Q: What is the target, and how does the starting design sit on it?

A: The target is a phosphopantetheine attachment site from Bacteroidales, and the binder is a nanobody whose starting placement is uncertain. All structures and outcomes here are computed, not measured.

Q: The target sequence is: MEELKKKLEDILDVETVNDEDVLEEFDYWDSLAILSIISMASESYKKTFKAADIRECKTIGDLCKLILN

The starting nanobody, numbered sequentially along its chain, is: QVQLVESGGGSVQAGGSLRLSCAASGYISSIVPMGWFRQAPGKEREGVAALQKGDGEAYYADSVKGRFTVSLDNAKNTVYLQMNSLKPEDTALYYCAAFVSVPEDPDDIDFKRYWGQGTQVTVSA

Predicted complex (target, then binder):
């Protein structure tokens, strides 16, 4: 969980993320961030996602649950 | 130290084609993921197309799917956006963005987003 949040902080270029933070409210929540998340999930967590899977998440908590499931 | 430079913009009539280039230079190991964005006057910036490293999946906005194609030349660290069947609605400043990494410390990579300055695309009716 904490390792994943650190990676998301880097991808979104913020100091901290919290489970309740809304993804679309981050300045850098865009197609590049989504592709970076897909690449990170494959490399670090051995999970394969499509962009649609990532876009269905609403919050940081949703995204973390998806990747760690 | 890293620069992204767009080129290939210009004016074209509706139905025409343009090919944009985004070349990355500087001390870089990798520039993936890399993507194309656009912003029309009075509108928010939107993602148009994006590409993962290597033969990874490409993403396209619904408004351009089937008309635009993104591709990568790994040897030149250059991403292309082929724009066909252009519409007046495609008029915007187009720019690229990428996360880059350097060879010195692959295990300590901090993704930093780099932006180009943009190239104008104007589509006349």
């Amino acid at each position: 969980m904490e390792e994943l949040k650190k990676k998301l902080e880097d991808i979104l270029d913020v100091e901290t993320v919290n489970d309740e933070d809304v993804l679309e409210e981050f300045d850098y929540w865009d197609s590049l961030a989504i592709l970076s998340i897909i690449s990170m999930a494959s490399e670090s967590y051995k999970k394969t996602f499509k962009a649609a899977d990532i876009r269905e998440c609403k919050t940081i908590g949703d995204l973390c649950k998806l990747i760690l499931n | 130290q890293v620069q992204l430079v767009e080129s290939g913009g210009g004016s074209v009539q509706a139905g025409g084609s343009l090919r944009l280039s985004c070349a990355a230079s500087g001390y870089i190991s990798s520039i993936v993921p890399m993507g194309w964005f656009r912003q029309a006057p009075g509108k928010e910036r939107e993602g148009v197309a994006a590409l993962q490293k290597g033969d990874g999946e490409a993403y396209y906005a619904d408004s351009v799917k089937g008309r635009f194609t993104v591709s990568l030349d790994n040897a030149k660290n250059t991403v292309y956006l082929q724009m066909n069947s252009l519409k007046p609605e495609d008029t915007a400043l187009y720019y690229c963005a990428a996360f880059v990494s350097v060879p010195e410390d692959p295990d300590d990579i901090d993704f930093k987003r780099y932006w180009g300055q943009g190239t104008q695309v104007t589509v006349s009716a």

What happens when nanobody Gln52 goes to Ile in CDR2, with Phe99 to Ile and Phe111 to Tyr in CDR3? None has a reliable contact yet.

A: The candidate ranks better and becomes the parent, the design that further mutations build on. Ile52 rests on target Leu35, Ile99 on Leu32 and Ser36, and Tyr111 on Lys7, Asp10, Ile11 and Met40. Covering exposed hydrophobic side chains probably helps, though the mutations share the credit.

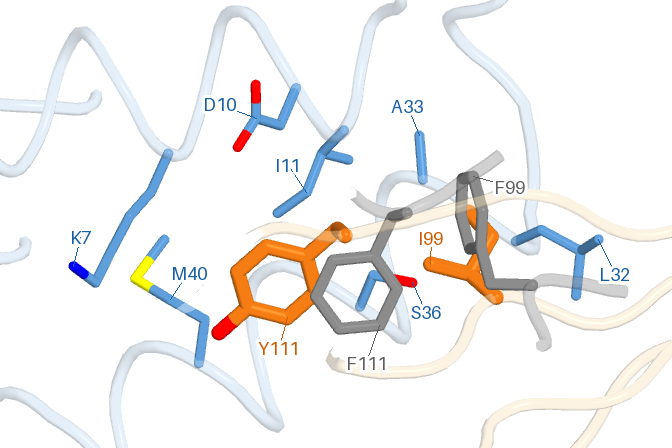
Phe111 to Tyr and Phe99 to Ile near target Lys7, Asp10, Ile11, Leu32, Ser36 and Met40, with old side chains gray, new ones orange and target residues blue. In every panel, a dashed line is a polar contact in that particular model; a bond that most other predictions lack is treated as absent in the text.

Q: What about Asp108 to Glu and Tyr111 to Asn? Asp108 has no steady partner, while Tyr111 has the contacts just described.

A: This comes out behind in the prediction, so the parent stays. The placement becomes uncertain again, plausibly because small, polar Asn cannot cover target Ile11 and Met40 as a ring does.

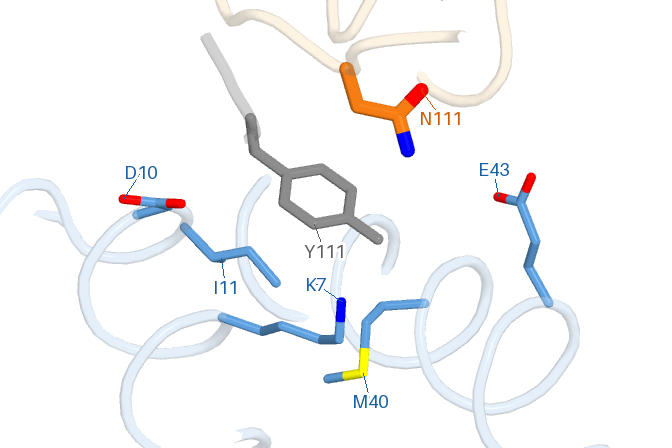
Tyr111 to Asn beside target Lys7, Asp10, Ile11 and Met40.

Q: Pro33 in CDR1 lies against target Leu35 and Ser36, and Ile52 against Leu35. How do Pro33 to Ala and Ile52 to Leu fare?

A: The ranking is essentially unchanged, and neither is kept. Both still meet Leu35, perhaps preserving the hydrophobic contact that matters, although position 33 loses Ser36 and Tyr111 leaves target Lys7 and Asp10.

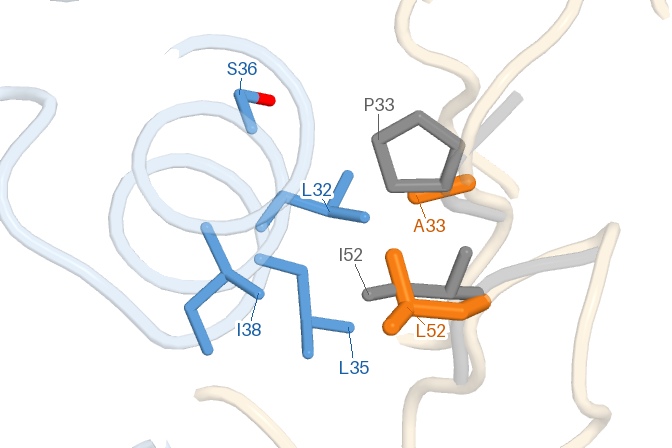
Pro33 to Ala and Ile52 to Leu by target Leu32, Leu35, Ser36 and Ile38.

Q: Suppose Pro33 to Ala comes with Asp110 to Arg. Asp110 forms a salt bridge with target Lys6 but sits near Asp10.

A: The pair is predicted to stabilize the complex and is carried forward. Arg110 packs against and salt-bridges Asp10, likely turning repulsion into attraction, while Ala33 only grazes Leu32, Leu35 and Ser36. The backbones of nanobody Ile109 and Tyr111 gain hydrogen bonds to target Lys7 and Asp10, respectively, and nanobody Ala50 reaches Ser31.

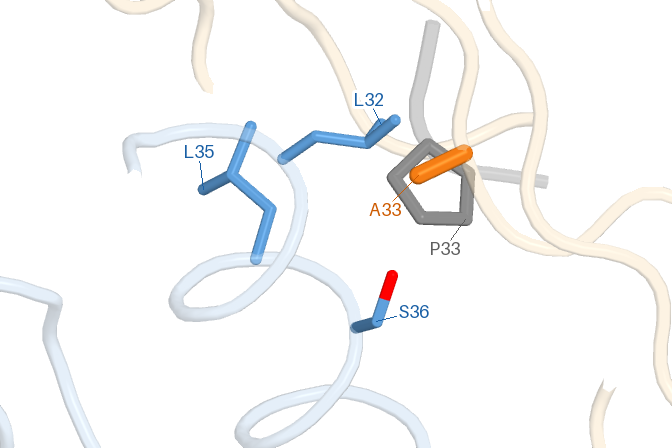
Pro33 to Ala next to target Leu32, Leu35 and Ser36.

Q: And Val32 to Lys with Ile52 to Leu? Val32 contacts target Ser36, and Ile52 now contacts Leu35 and Ile38.

A: That is expected to reduce affinity and is dropped. Lys32 and Tyr111 gain a salt bridge and a hydrogen bond, respectively, to target Glu43. However, Leu52 misses Ile38, and nanobody Trp115 loses its hydrogen bond to target Tyr28. Exposed polar contacts may not repay those losses.

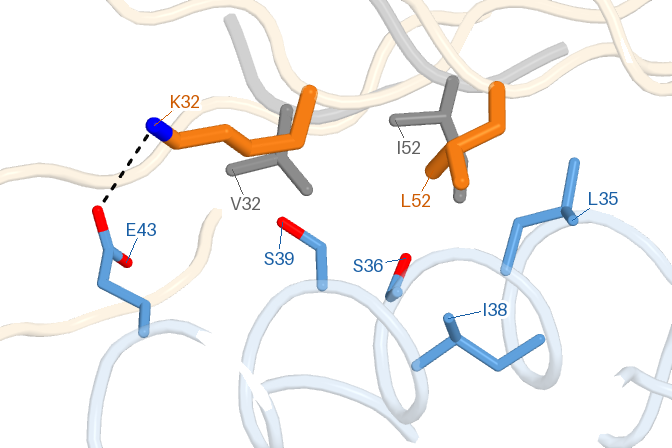
Ile52 to Leu and Val32 to Lys near target Leu35, Ser36, Ile38 and Glu43.

Q: Ala33 skims target Leu32, Leu35 and Ser36, and Ala50 touches Ser31. What do Ala33 to Arg and Ala50 to Tyr do?

A: They rank far worse, leaving the parent in place. No dependable arrangement emerges, and such large side chains probably crowd the target helix.

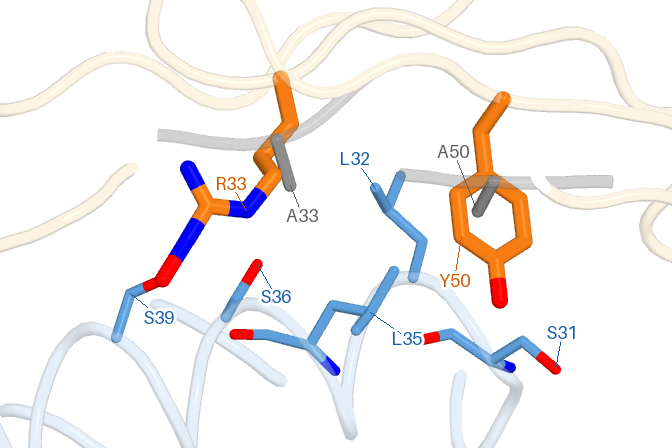
Ala50 to Tyr and Ala33 to Arg by target Ser31, Leu32, Leu35 and Ser36.

Q: How about Gly35 to Tyr, Tyr59 to Ile and Ala97 to Val? Gly35 and Ala97 brush target Leu32, while Tyr59 lies on Ser31 and Arg55.

A: These are predicted to destabilize the complex severely and are discarded. The binder has no clear placement. Added bulk may fill the space that Leu32 occupies, though losing the Tyr59 ring could also matter.

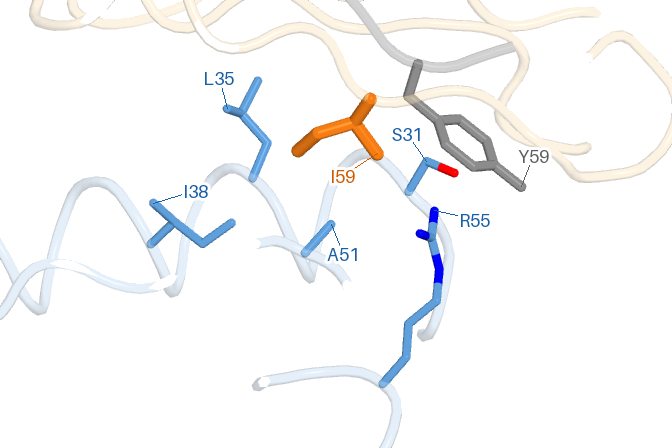
Tyr59 to Ile beside target Ser31, Leu35 and Arg55.

Q: Glu57 grazes target Leu35, and Ile109 contacts Glu43 while its backbone bonds to Lys7. What follows from Glu57 to Leu and Ile109 to Thr?

A: The prediction is about level, so the parent stands. Leu57 settles on Leu35, while Thr109 keeps the backbone bond but leaves Glu43. Gain and loss may cancel.

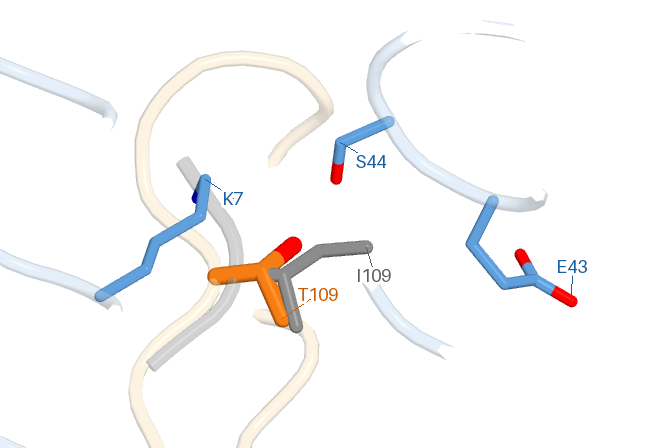
Ile109 to Thr near target Lys7, Glu43 and Ser44.

Q: Consider Ile52 to Tyr, Asp107 to Gly and Ile109 to Phe. Ile52 covers target Leu35 and Ile38, Asp107 has no steady partner, and Ile109 meets Lys7 and Glu43.

A: The set is predicted to diminish binding and is not kept. Tyr52 adds target Ser39, Gly107 brushes Ser44, and Phe109 retains Glu43. Despite gains elsewhere, the backbone bond to Lys7 and the Trp115 bond to target Tyr28 disappear. The larger rings may shift the binder.

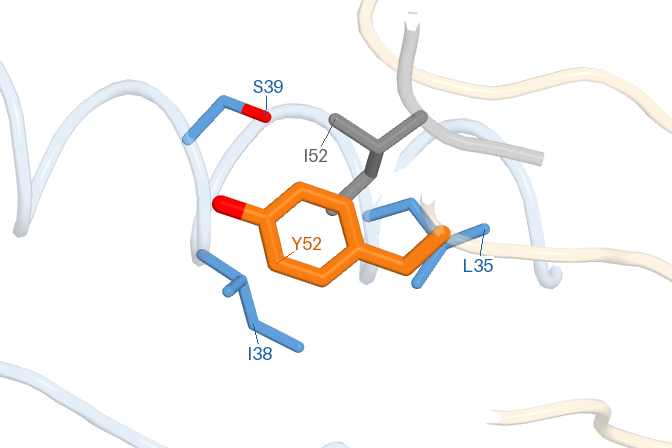
Ile52 to Tyr against target Leu35, Ile38 and Ser39.

Q: What of Ile28 to Thr and Ala33 to Val? Ile28 makes no lasting contact, and Ala33 just reaches target Leu32, Leu35 and Ser36.

A: The candidate comes out ahead in the prediction and becomes the parent. Val33 nestles against those residues, Thr28 remains unengaged, and Ala50 loosens from target Ser31. Valine likely fills a gap too small for arginine.

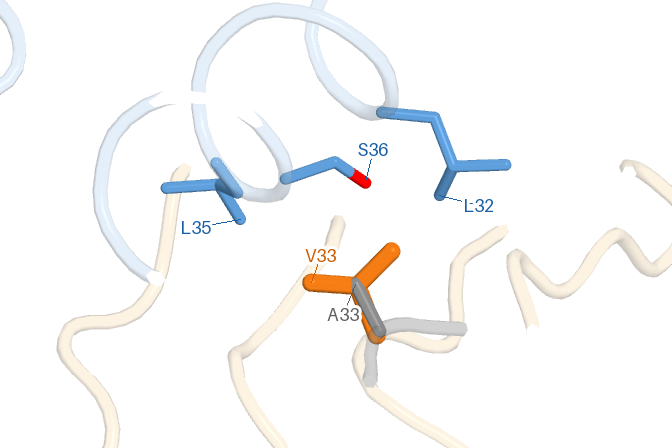
Ala33 to Val facing target Leu32, Leu35 and Ser36.

Q: Met34 grazes target Leu32, while Arg113 lies on Tyr28 and Leu32 and salt-bridges Asp30. How do Met34 to Leu and Arg113 to Lys compare?

A: They rank worse and are dropped. Leu34 still grazes Leu32, but Lys113 keeps only Leu32, and Trp115 loses its bond to target Tyr28. Lysine retains the charge but lacks arginine's broad, flat tip, which may be needed to engage Tyr28 and Asp30 together.

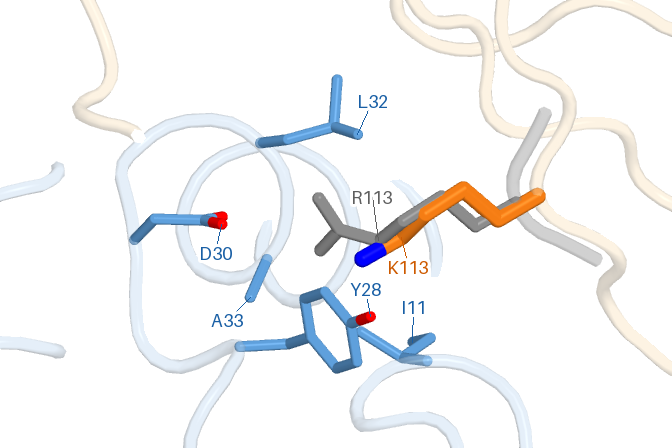
Arg113 to Lys near target Tyr28, Asp30 and Leu32.

Q: And Gly35 to Ala with Arg113 to Tyr? Gly35 skims target Leu32, and Arg113 spans Tyr28, Asp30 and Leu32.

A: Affinity is expected to fall sharply, so the parent remains. The pose becomes unreliable. Tyrosine cannot salt-bridge Asp30, and even a methyl group at 35 may crowd Leu32.

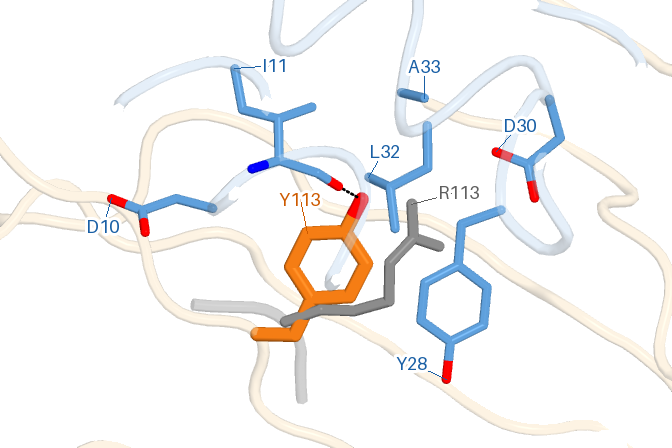
Arg113 to Tyr by target Tyr28, Asp30 and Leu32.

Q: Asp55, Val100 and Ser101 have no steady target partners. What comes of Asp55 to Asn, Val100 to Thr and Ser101 to Ala?

A: They are predicted to boost binding and are carried forward. None gains a contact, and Arg110 loses its packing on target Asp10, so the contacts do not explain this result.

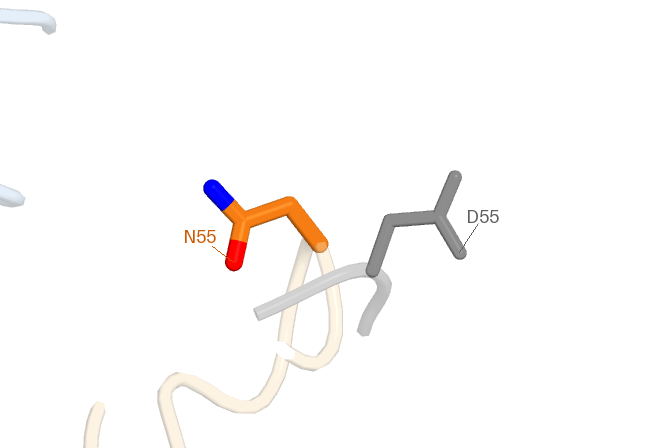
Asp55 to Asn, with no target residue close enough to draw.

Q: Ala50 now lightly touches target Ser31, Leu32 and Leu35, and Asp105 has no lasting contact. How do Ala50 to Val and Asp105 to Ser do?

A: The pair is expected to enhance affinity and joins the parent. Val50 sits snugly against the same residues, while Ser105 stays unengaged. Modest hydrophobic bulk seems to fit where tyrosine may be too large.

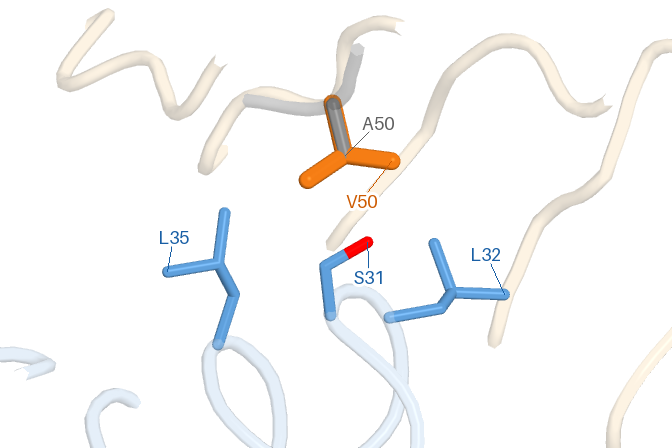
Ala50 to Val against target Ser31, Leu32 and Leu35.

Q: What about Gly35 to Ala and Tyr59 to Arg? Gly35 brushes target Leu32, and Tyr59 rests on Ser31.

A: This falls far behind in the prediction and is set aside. Ala35 presses on Leu32, and Arg59 meets target Leu35 and Ala51 but approaches the like-charged Arg55. Trp115 loses its bond to target Tyr28. Crowding, repulsion or both could be responsible.

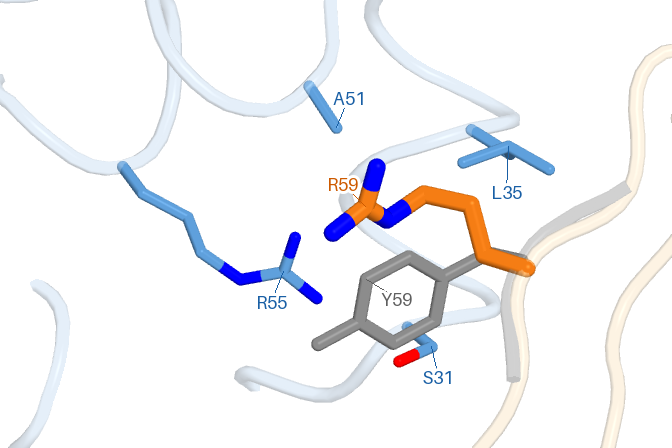
Tyr59 to Arg near target Ser31, Leu35, Ala51 and Arg55.

Q: How do Glu57 to Phe, Tyr59 to Ile and Arg113 to His fare? Glu57 grazes target Leu35, Tyr59 touches Ser31, and Arg113 holds Tyr28, Asp30 and Leu32.

A: They rank much worse, and the parent stays. Phe57 and Ile59 contact Leu35, and His113 keeps Tyr28 and hydrogen-bonds to the target Ile11 backbone. Losing the Asp30 salt bridge, the Leu32 contact at 113 and the Trp115 bond probably outweighs these gains.

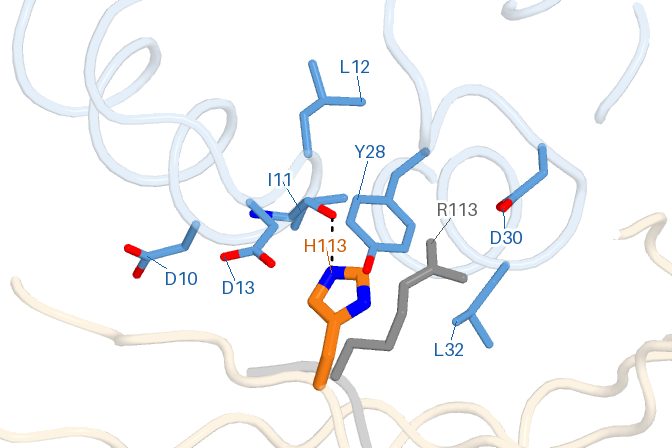
Arg113 to His beside target Ile11, Tyr28, Asp30 and Leu32.

Q: Which design is best overall?

A: The parent that takes in Ala50 to Val and Asp105 to Ser ranks far better than the start, with a confidently predicted interface. Its sequence is: QVQLVESGGGSVQAGGSLRLSCAASGYTSSIVVMGWFRQAPGKEREGVAVLIKGNGEAYYADSVKGRFTVSLDNAKNTVYLQMNSLKPEDTALYYCAAITAVPESPDDIRYKRYWGQGTQVTVSA

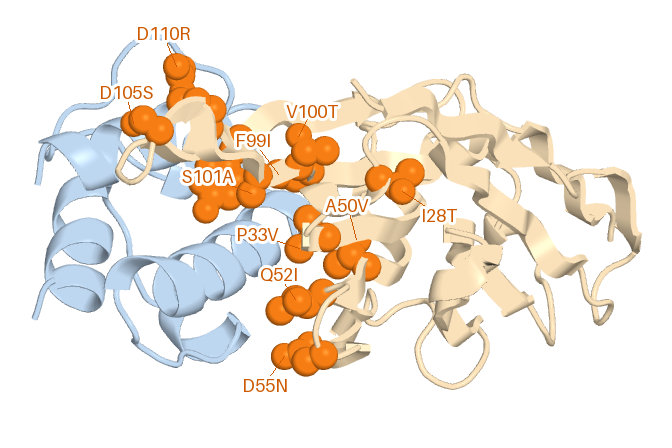
The final complex, with the target pale blue, the binder pale orange and side chains that differ from the start as orange spheres.

Q: What does this target want from a binder?

A: The predictions favor compact, branched hydrophobic side chains along the target helix from Ser31 to Ile38, centered on Leu32 and Leu35. Nanobody Val33, Val50, Ile52 and Ile99 supply them, flanked by the rings of Phe37 and Tyr59. They also favor an aromatic Tyr111 over target Ile11 and Met40, and matched charges: nanobody Asp108 with target Lys6, Arg110 with Asp10, and Arg113 with Asp30. The hydrogen bond from Trp115 to target Tyr28 appears worth preserving.

Since mutations come in groups, individual effects remain inferences. The predictions disfavor bulky residues at nanobody 33 and 50, enlarging Gly35, a small polar residue at 111, and replacing Arg113 or Tyr59, particularly with a positive charge near target Arg55.